Client: The target is competence protein ComFB from Gammaproteobacteria: MVLRDTFMFEYEPTFSTDDLLNVSEVIVLSEIERLRQENHPDLPQTDIGLQDVAAIALNNMPPKYICSPIDKASPGEELRKEMDDLRRYARRQILKAIKRVKAHPHD

The starting antibody Fv is: VH: QVQLQQPGAELVKPGASVKLSCKASGYSFRFFDMHWVKQRPGRGLEWIGRIDPHKDDTKYNEKFKSKATLTVDKPSSTAYMQLSSLTSEDSAVYYCARDLDGLKLMLDYWGQGTTVTVSS VL: QAVVTQESALTTSPGETVTLTCRSSTGAVTTSNGANWVQEKPDHLFTGLIGGTSNRFPGVPARFSGSLIGNKAALTITGAQTEDEAIYFCALGFDEVAVFGGGTKLTVL

Here is the predicted structure of the unmutated complex.
Amino acid sequence: MVLRDTFMFEYEPTFSTDDLLNVSEVIVLSEIERLRQENHPDLPQTDIGLQDVAAIALNNMPPKYICSPIDKASPGEELRKEMDDLRRYARRQILKAIKRVKAHPHD
Amino acid sequence: QVQLQQPGAELVKPGASVKLSCKASGYSFRFFDMHWVKQRPGRGLEWIGRIDPHKDDTKYNEKFKSKATLTVDKPSSTAYMQLSSLTSEDSAVYYCARDLDGLKLMLDYWGQGTTVTVSS
Amino acid sequence: QAVVTQESALTTSPGETVTLTCRSSTGAVTTSNGANWVQEKPDHLFTGLIGGTSNRFPGVPARFSGSLIGNKAALTITGAQTEDEAIYFCALGFDEVAVFGGGTKLTVL
């Protein structure tokens, strides 16, 4: 909310955006949570550190937007294959981000 | 059916530049690094460098840093290597190879190579 | 700069098990080096076999396996076949830089 107030321009959408998803964002956040549950030793423990890892990783991801509830619930074979490729690429970006945050921590 | 298609041969003059192409098909080009490798008879393989097609991020072998420039064209799924200031030492076969992983070295699919001949 | 060393040549017979090795001048080869084994057949036909030390690529025959043995990366061919006669290169990664060995010529008689 605060960021939106700072960058707010003339128009905000009045149409629903609830089904507009960036698959890359979902994948990155899900993979970071998996690493948290596995107690990855180099993953930051603070929300600030986790957000730094997420932001670095997301800024290196290609966007992949979908807005079909059917594709969200039951992706076809071609979308599943692309999601697997995105997940592999995301894991690489997250691991690089962890290493970068560890080397330059916010104290 | 992953394929990396390279032209078979390039004949070039000393001092000129050449731009070698590697057209990828059968996979999502932007998610996998592309590597370039030089082969001269009796000298084995030399790694030139790699490029991440999504970020245009490159890493070069120091030996080739002033010789080779790696680029991509994402719409055509094509990787390029430009070799500058050609000499007879640049006569070789040049391969592109896909890296399946990007953190660990996993070159799985290779192009058939482009033979560059530098002659006056 | 690291130097990666392989046997220059090995001879085996059909049905035999042969192991090719890949050594680093900088120390023991570990999984962080991500050994990558590549087969070269005539004319300049390169095929990846193993990456990340032990991960066999899809379509590569099961007789090929990758491992670490002692301080070296190793490619083992269990039950060599005549079509396995080729040159085998290993590559090791060092901080995003790759270095190839000199290649091993495998003869199957």
């Amino acid at each position: 909310m605060v960021l939106r107030d700072t960058f707010m321009f003339e128009y905000e959408p009045t149409f629903s955006t609830d089904d507009l998803l960036n698959v890359s964002e979902v994948i990155v956040l899900s993979e970071i949570e998996r690493l948290r549950q596995e107690n990855h030793p180099d993953l930051p423990q603070t929300d600030i550190g986790l957000q730094d890892v997420a932001a670095i990783a997301l800024n290196n991801m290609p966007p992949k937007y979908i807005c079909s509830p059917i594709d969200k619930a039951s992706p076809g074979e071609e979308l599943r294959k692309e999601m697997d490729d995105l997940r592999r690429y995301a894991r690489r970006q997250i691991l690089k981000a962890i290493k970068r945050v560890k080397a330059h921590p916010h104290d | 059916q992953v394929q990396l298609q390279q032209p078979g041969a390039e004949l070039v003059k000393p001092g000129a530049s050449v731009k070698l192409s590697c057209k990828a098909s059968g996979y999502s080009f932007r998610f996998f690094d592309m590597h370039w490798v030089k082969q001269r008879p009796g000298r084995g393989l030399e790694w030139i460098g790699r490029i991440d097609p999504h970020k245009d991020d490159t890493k070069y072998n120091e030996k080739f840093k002033s010789k080779a420039t790696l680029t991509v064209d994402k719409p055509s799924s094509t990787a390029y290597m430009q070799l500058s200031s050609l000499t007879s030492e640049d006569s070789a076969v040049y391969y592109c190879a896909r890296d399946l992983d990007g953190l660990k070295l996993m070159l799985d699919y290779w192009g058939q190579g482009t033979t560059v001949t530098v002659s006056s | 700069q690291a130097v990666v060393t392989q046997e220059s040549a090995l001879t085996t017979s059909p049905g035999e098990t042969v192991t090719l090795t890949c050594r680093s001048s900088t120390g023991a080869v570990t999984t962080s080096n991500g050994a990558n084994w590549v087969q070269e057949k005539p004319d300049h036909l390169f095929t990846g076999l193993i990456g990340g030390t032990s991960n066999r690529f899809p379509g590569v025959p099961a007789r090929f396996s990758g491992s670490l043995i002692g301080n070296k990366a190793a490619l083992t061919i269990t039950g060599a076949q005549t079509e396995d006669e080729a040159i085998y290169f290993c590559a090791l990664g060092f901080d995003e830089v790759a270095v190839f060995g000199g290649g091993t010529k495998l003869t199957v008689l």

Consultant: The structures and binding effects discussed here may be plausible, but all are computed and none is measured.

Client: What does H:H54L do?

Consultant: It is predicted to strengthen binding. I use H: and L: for the antibody's heavy and light chains, each numbered sequentially, and no prefix for the target. In CDR-H2, the histidine hydrogen-bonds to the backbone of N60 and lies against M61, P62 and Y89. Leucine keeps only P62 and Y89, while H:K55 gains a hydrogen bond to N60 and H:F32 settles against R88. A nonpolar side chain probably suits the proline and tyrosine rings, with its neighbor taking over the polar role. This design becomes the current lead.

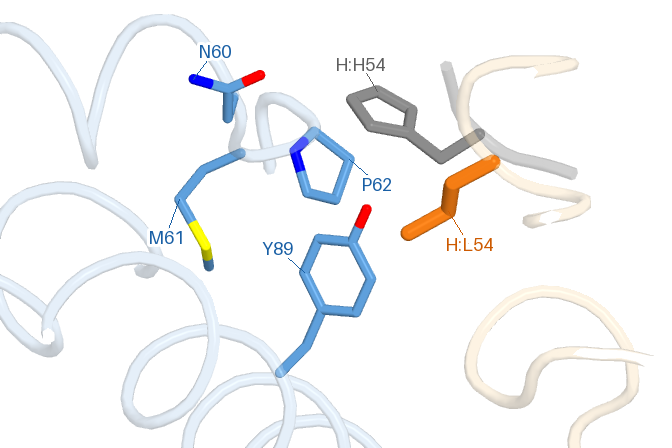
H:H54L near N60, M61, P62 and Y89, with the old side chain gray, the new one orange and target residues blue. Each close-up shows one of several predicted models, with close polar atoms joined by dashes; the text follows the consensus of the predictions, so the two can differ.

Client: How about H:L100I, in CDR-H3?

Consultant: Predicted binding is essentially unchanged. Leucine only grazes R88 here, and isoleucine does the same, so moving the branch point has little contact to disturb. The current lead keeps its leucine.

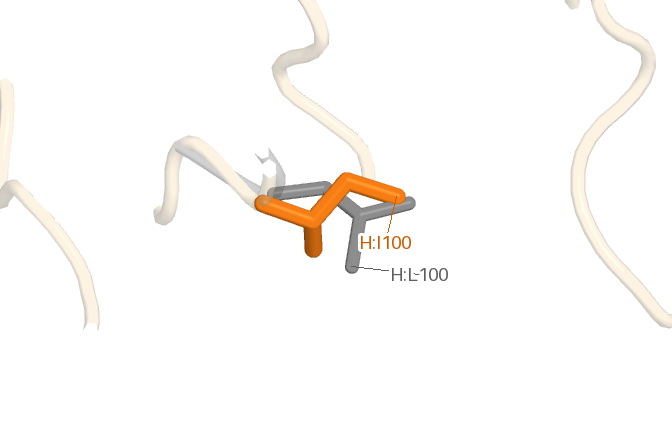
H:L100I, with no target residue near enough to be drawn.

Client: What happens with H:D52W?

Consultant: The change is predicted to weaken binding sharply. This CDR-H2 aspartate rests against Y89, hydrogen-bonds to it and forms a salt bridge with R92. Tryptophan removes the charge and adds a bulky ring system, and either could be the trouble. The design has no reliable bound model, so its contacts cannot be described.

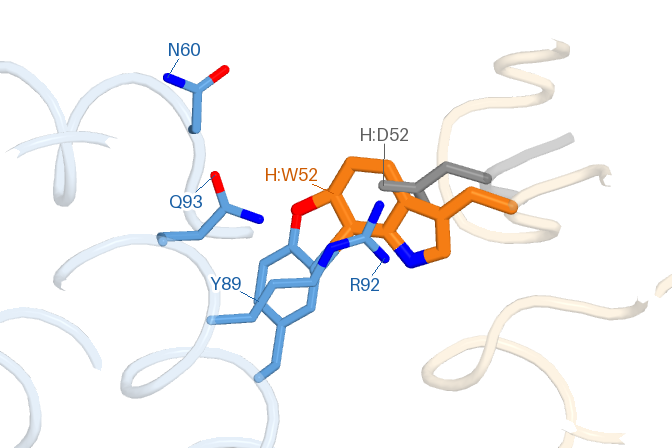
H:D52W with target residues N60, Y89, R92 and Q93.

Client: And H:F31N, in CDR-H1?

Consultant: That is predicted to weaken binding greatly. The phenylalanine lies across D85, L86 and Y89 on a target helix. With asparagine, the antibody cannot be placed on the target with confidence. I infer that a small polar amide cannot replace the broad surface the ring offers to L86 and Y89.

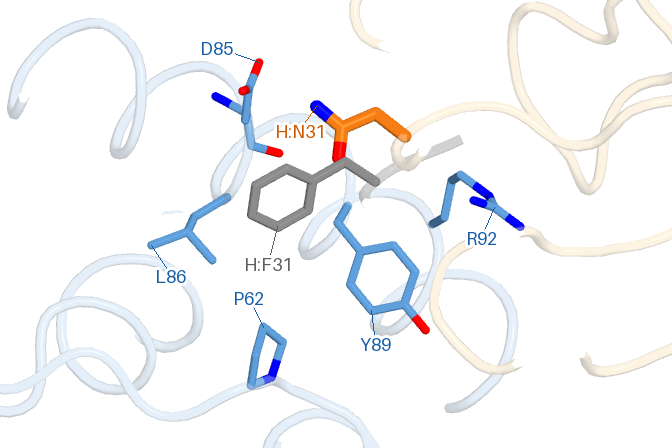
H:F31N with target residues P62, D85, L86, Y89 and R92.

Client: How does H:L103I compare with the current lead?

Consultant: It is predicted to leave binding about the same. From CDR-H3, leucine touches L95 as well as R92 and K96, whose long side chains offer nonpolar surface below their charged tips. Isoleucine holds on to R92 and K96 but loses L95, and H:R50 comes near the similarly charged K96. Neither difference seems to matter much, and the change is not carried forward.

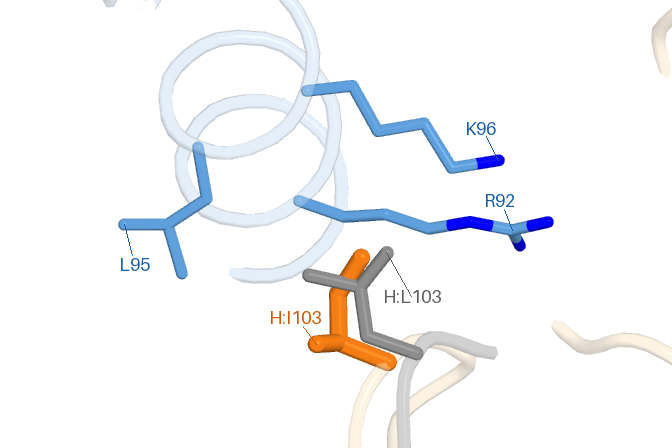
H:L103I with target residues R92, L95 and K96.

Client: What about its neighbor, with H:G102S?

Consultant: Here the prediction is weaker binding. Glycine just brushes R92, whereas serine makes no consistent contact with the target, and the salt bridge from H:D52 to R92 disappears. Glycine may allow a loop shape or a close approach that helps position R92, though the contacts do not establish that. The glycine stays.

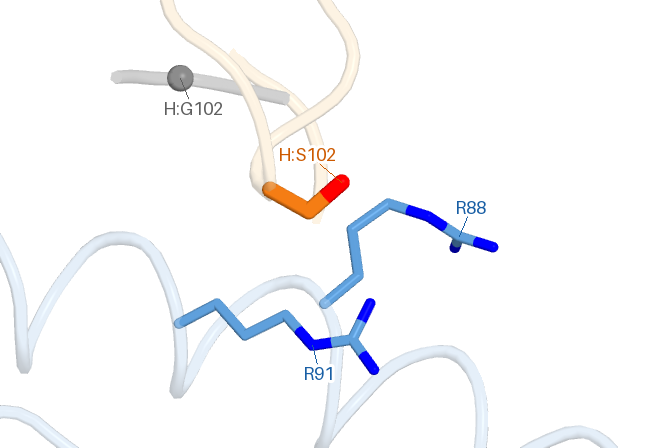
H:G102S with target residues R88 and R91, the old binder being superimposed on the new pose.

Client: What is the effect of H:D33P?

Consultant: It is predicted to weaken binding severely. This CDR-H1 aspartate forms its own salt bridge with R92. Proline has no charge to offer and also constrains the backbone, so there are two possible costs. No trustworthy arrangement of the complex emerges to tell them apart.

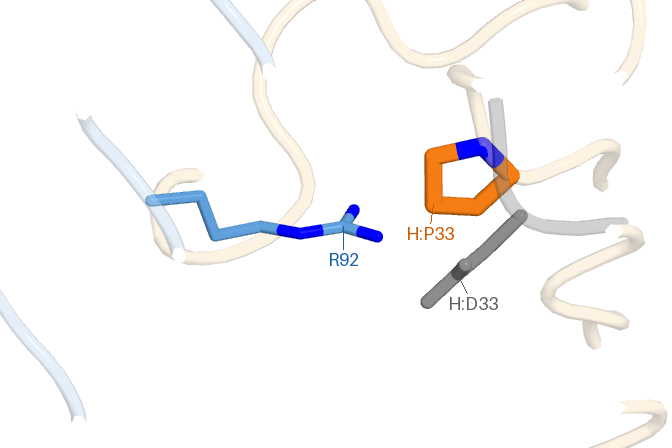
H:D33P with target residue R92.

Client: And H:D33Y at the same position?

Consultant: Tyrosine is predicted to weaken binding too, though less than proline. Its ring lies against R92 in place of the salt bridge, the H:D101 backbone gains a hydrogen bond to R92, and H:S28 moves up against D85. However, H:D52 also loses its salt bridge to R92. The new contacts apparently make up only part of the lost charge pairing.

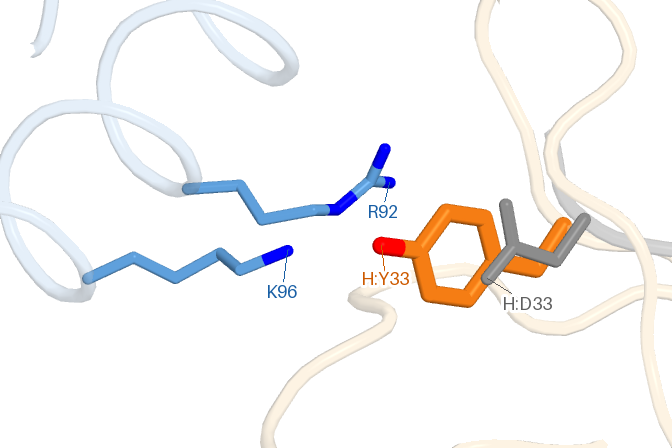
H:D33Y with target residues R92 and K96.

Client: What does H:D33G give?

Consultant: A large predicted weakening of binding, with no dependable bound model. Glycine offers R92 neither an acid nor a ring to lean on. Since flexible glycine and rigid proline both fare so poorly, the missing side-chain interaction is the likelier common cause, which also fits tyrosine's milder loss. The current lead retains H:D33.

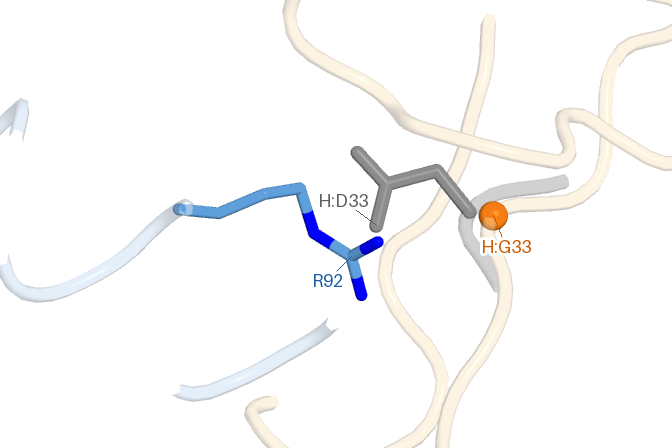
H:D33G with target residue R92.

Client: How does H:D52R fare?

Consultant: It is predicted to weaken binding drastically. The aspartate that engages Y89 and R92 gives way to a long, positive side chain, and the position of the antibody becomes too uncertain to read contacts from. Repulsion from R92 is plausible, but uncharged tryptophan also does badly here, so losing the acid or adding bulk may be enough.

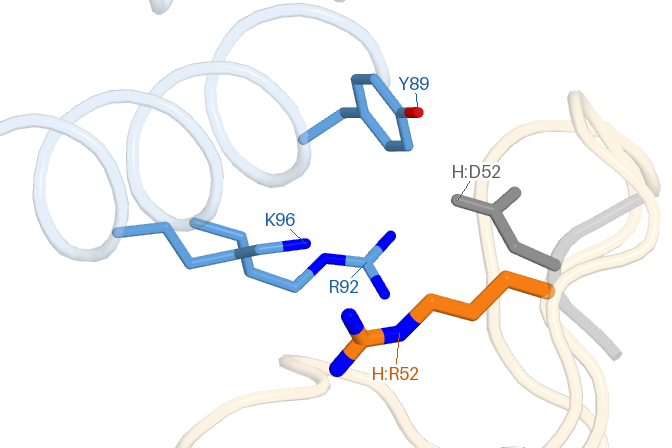
H:D52R with target residues Y89, R92 and K96.

Client: What about H:F31Y?

Consultant: This change is predicted to strengthen binding. Tyrosine preserves the ring's contacts with D85, L86 and Y89, extends to P62 and E82, and hydrogen-bonds to E82. Nearby, H:S28 now sits against D85 and adds a backbone hydrogen bond to it, although H:R30 approaches the positive K64. Taken with the asparagine result, this suggests that polarity helps when it is added to the ring, as a hydroxyl that can reach an acid. The design, carrying H:F31Y/H:H54L, is now the current lead.

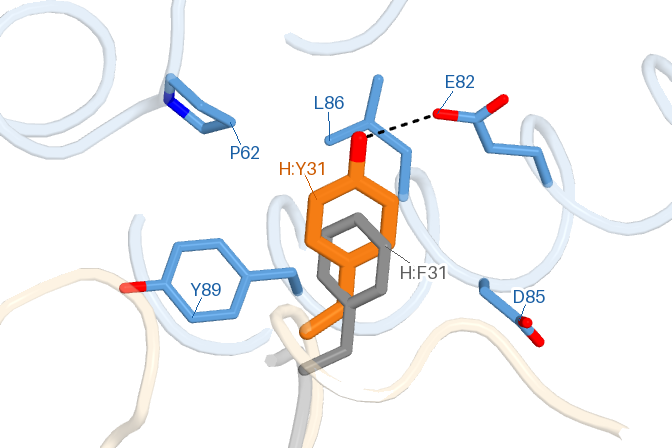
H:F31Y with target residues P62, E82, D85, L86 and Y89.

Client: What follows from H:Y27A, also in CDR-H1?

Consultant: Binding is predicted to weaken. The tyrosine has only a glancing contact with D85, and alanine has no lasting contact at all. The backbone hydrogen bond from H:S28 to D85 goes as well. The large side chain may therefore matter mainly by supporting the loop, so that its neighbor meets the target.

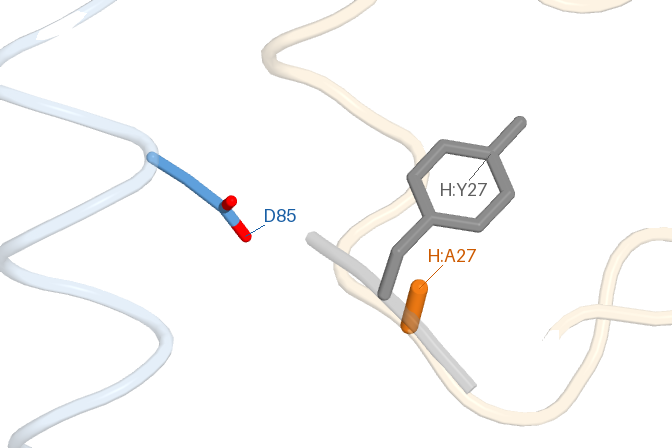
H:Y27A with target residue D85.

Client: And H:F32L?

Consultant: It is predicted to weaken binding. Phenylalanine presses against D85 and R88, while leucine engages neither steadily. H:S28 loses its backbone hydrogen bond to D85, and H:L100 loses its packing against R88. H:R30 moves away from K64, but that relief is evidently insufficient. A flat aromatic face probably suits this spot beside an arginine and helps seat the neighboring residues.

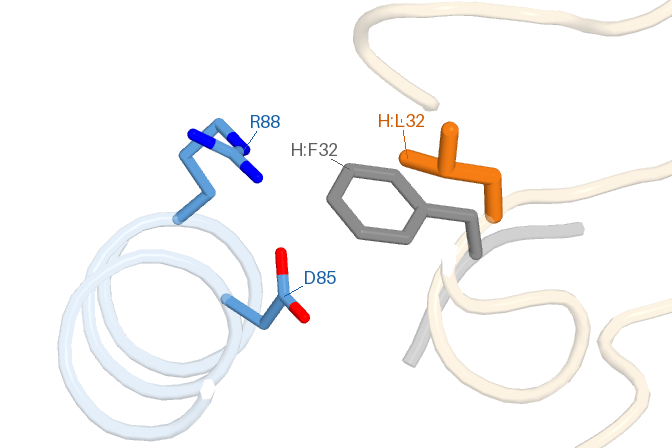
H:F32L with target residues D85 and R88.

Client: What does H:L100I do now that the current lead contains H:Y31?

Consultant: In this setting it is predicted to weaken binding. Leucine now rests properly against R88, while isoleucine still only skims it. The same change was neutral when leucine had little contact to lose. It seems that a conservative swap can become costly once a change elsewhere tightens the fit.

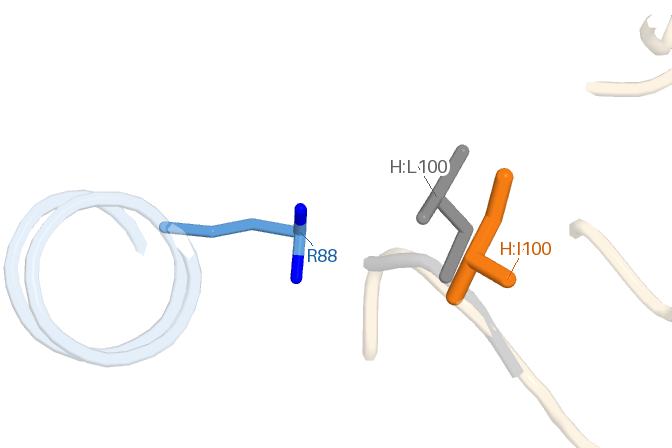
H:L100I with target residue R88.

Client: And H:L100G?

Consultant: The predicted weakening of binding is large. Glycine leaves only a faint contact with R88, and H:D52 gaining contact with Y89 does not compensate. Isoleucine also makes little contact yet costs less, so the contacts alone do not explain the size of the loss. A hydrophobic side chain here may also help hold CDR-H3 in shape. H:L100 remains.

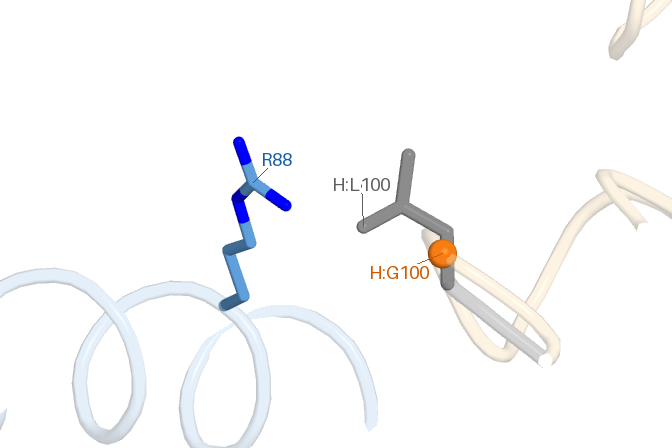
H:L100G with target residue R88.

Client: What comes of H:D52E?

Consultant: Glutamate is predicted to strengthen binding. In the current lead, the aspartate hydrogen-bonds to Y89 but no longer has its salt bridge with R92. Glutamate keeps that hydrogen bond, restores the salt bridge and lies against R92. Its extra methylene probably lets it reach both partners while keeping the negative charge that tryptophan and arginine lack. This design takes over as the current lead.

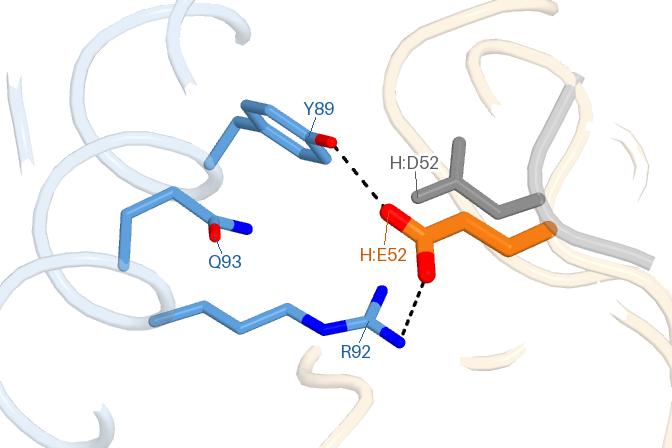
H:D52E with target residues Y89, R92 and Q93.

Client: What about L:G93S, in CDR-L3?

Consultant: It makes no appreciable difference to predicted binding. Neither glycine nor serine has a sustained contact with the target. H:E52 stops packing against R92 but keeps the salt bridge, at no evident cost. The change is not adopted.

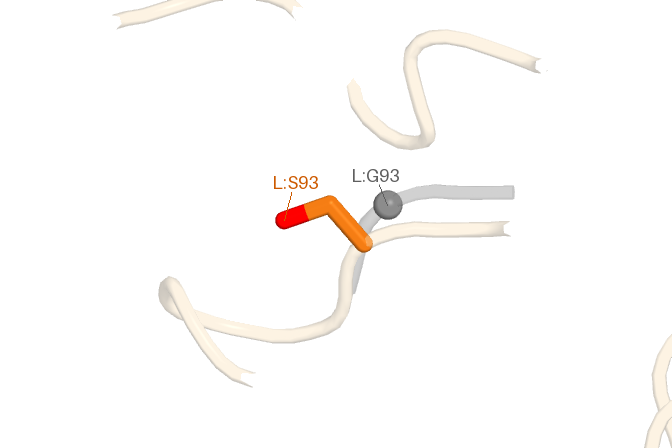
L:G93S, with no target residue within range to be shown.

Client: Which design is best overall?

Consultant: The one combining H:F31Y/H:D52E/H:H54L. It is predicted to bind far more strongly than the starting antibody, although confidence in its modelled interface is only moderate. Its sequences are: VH: QVQLQQPGAELVKPGASVKLSCKASGYSFRYFDMHWVKQRPGRGLEWIGRIEPLKDDTKYNEKFKSKATLTVDKPSSTAYMQLSSLTSEDSAVYYCARDLDGLKLMLDYWGQGTTVTVSS VL: QAVVTQESALTTSPGETVTLTCRSSTGAVTTSNGANWVQEKPDHLFTGLIGGTSNRFPGVPARFSGSLIGNKAALTITGAQTEDEAIYFCALGFDEVAVFGGGTKLTVL

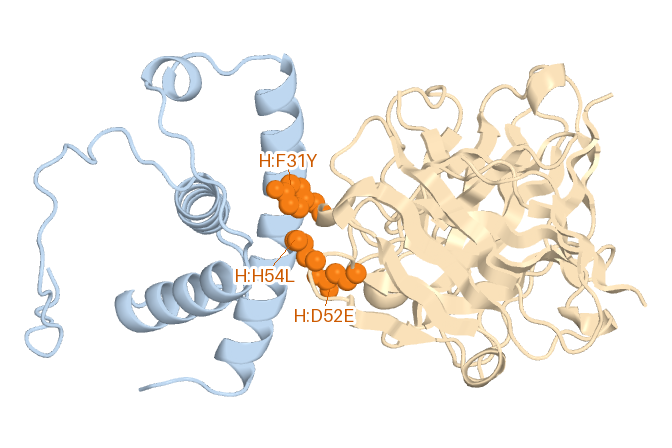
The whole final complex, with the target pale blue, the binder pale orange and the side chains that differ from the start as orange spheres.

Client: So what does this target want from a binder?

Consultant: The predictions favor heavy-chain loops that cover the helical stretch from E82 to K96 and reach across to N60 and P62. R92 is best met by acids, with aspartate at H:33 and glutamate at H:52, which also hydrogen-bonds to Y89. Aromatic rings are favored in CDR-H1: tyrosine at H:31 covers P62, D85 and L86 and bonds to E82, while phenylalanine at H:32 meets D85 and R88.

Leucine suits H:54 against P62 and Y89, and H:100 against R88. At H:103, beside R92 and K96, leucine and isoleucine do about equally well. Polar contacts complete the edges, with H:S28 bonding to D85, H:R30 pairing with E82, and H:K55 bonding to N60 and Q93.

The predictions argue against removing either acid near R92, placing bulk or positive charge at H:52, giving up the rings at H:31 and H:32, or trading H:L100 for isoleucine or glycine. They also favor keeping H:Y27 and H:G102, which hardly touch the target but may position the residues that do.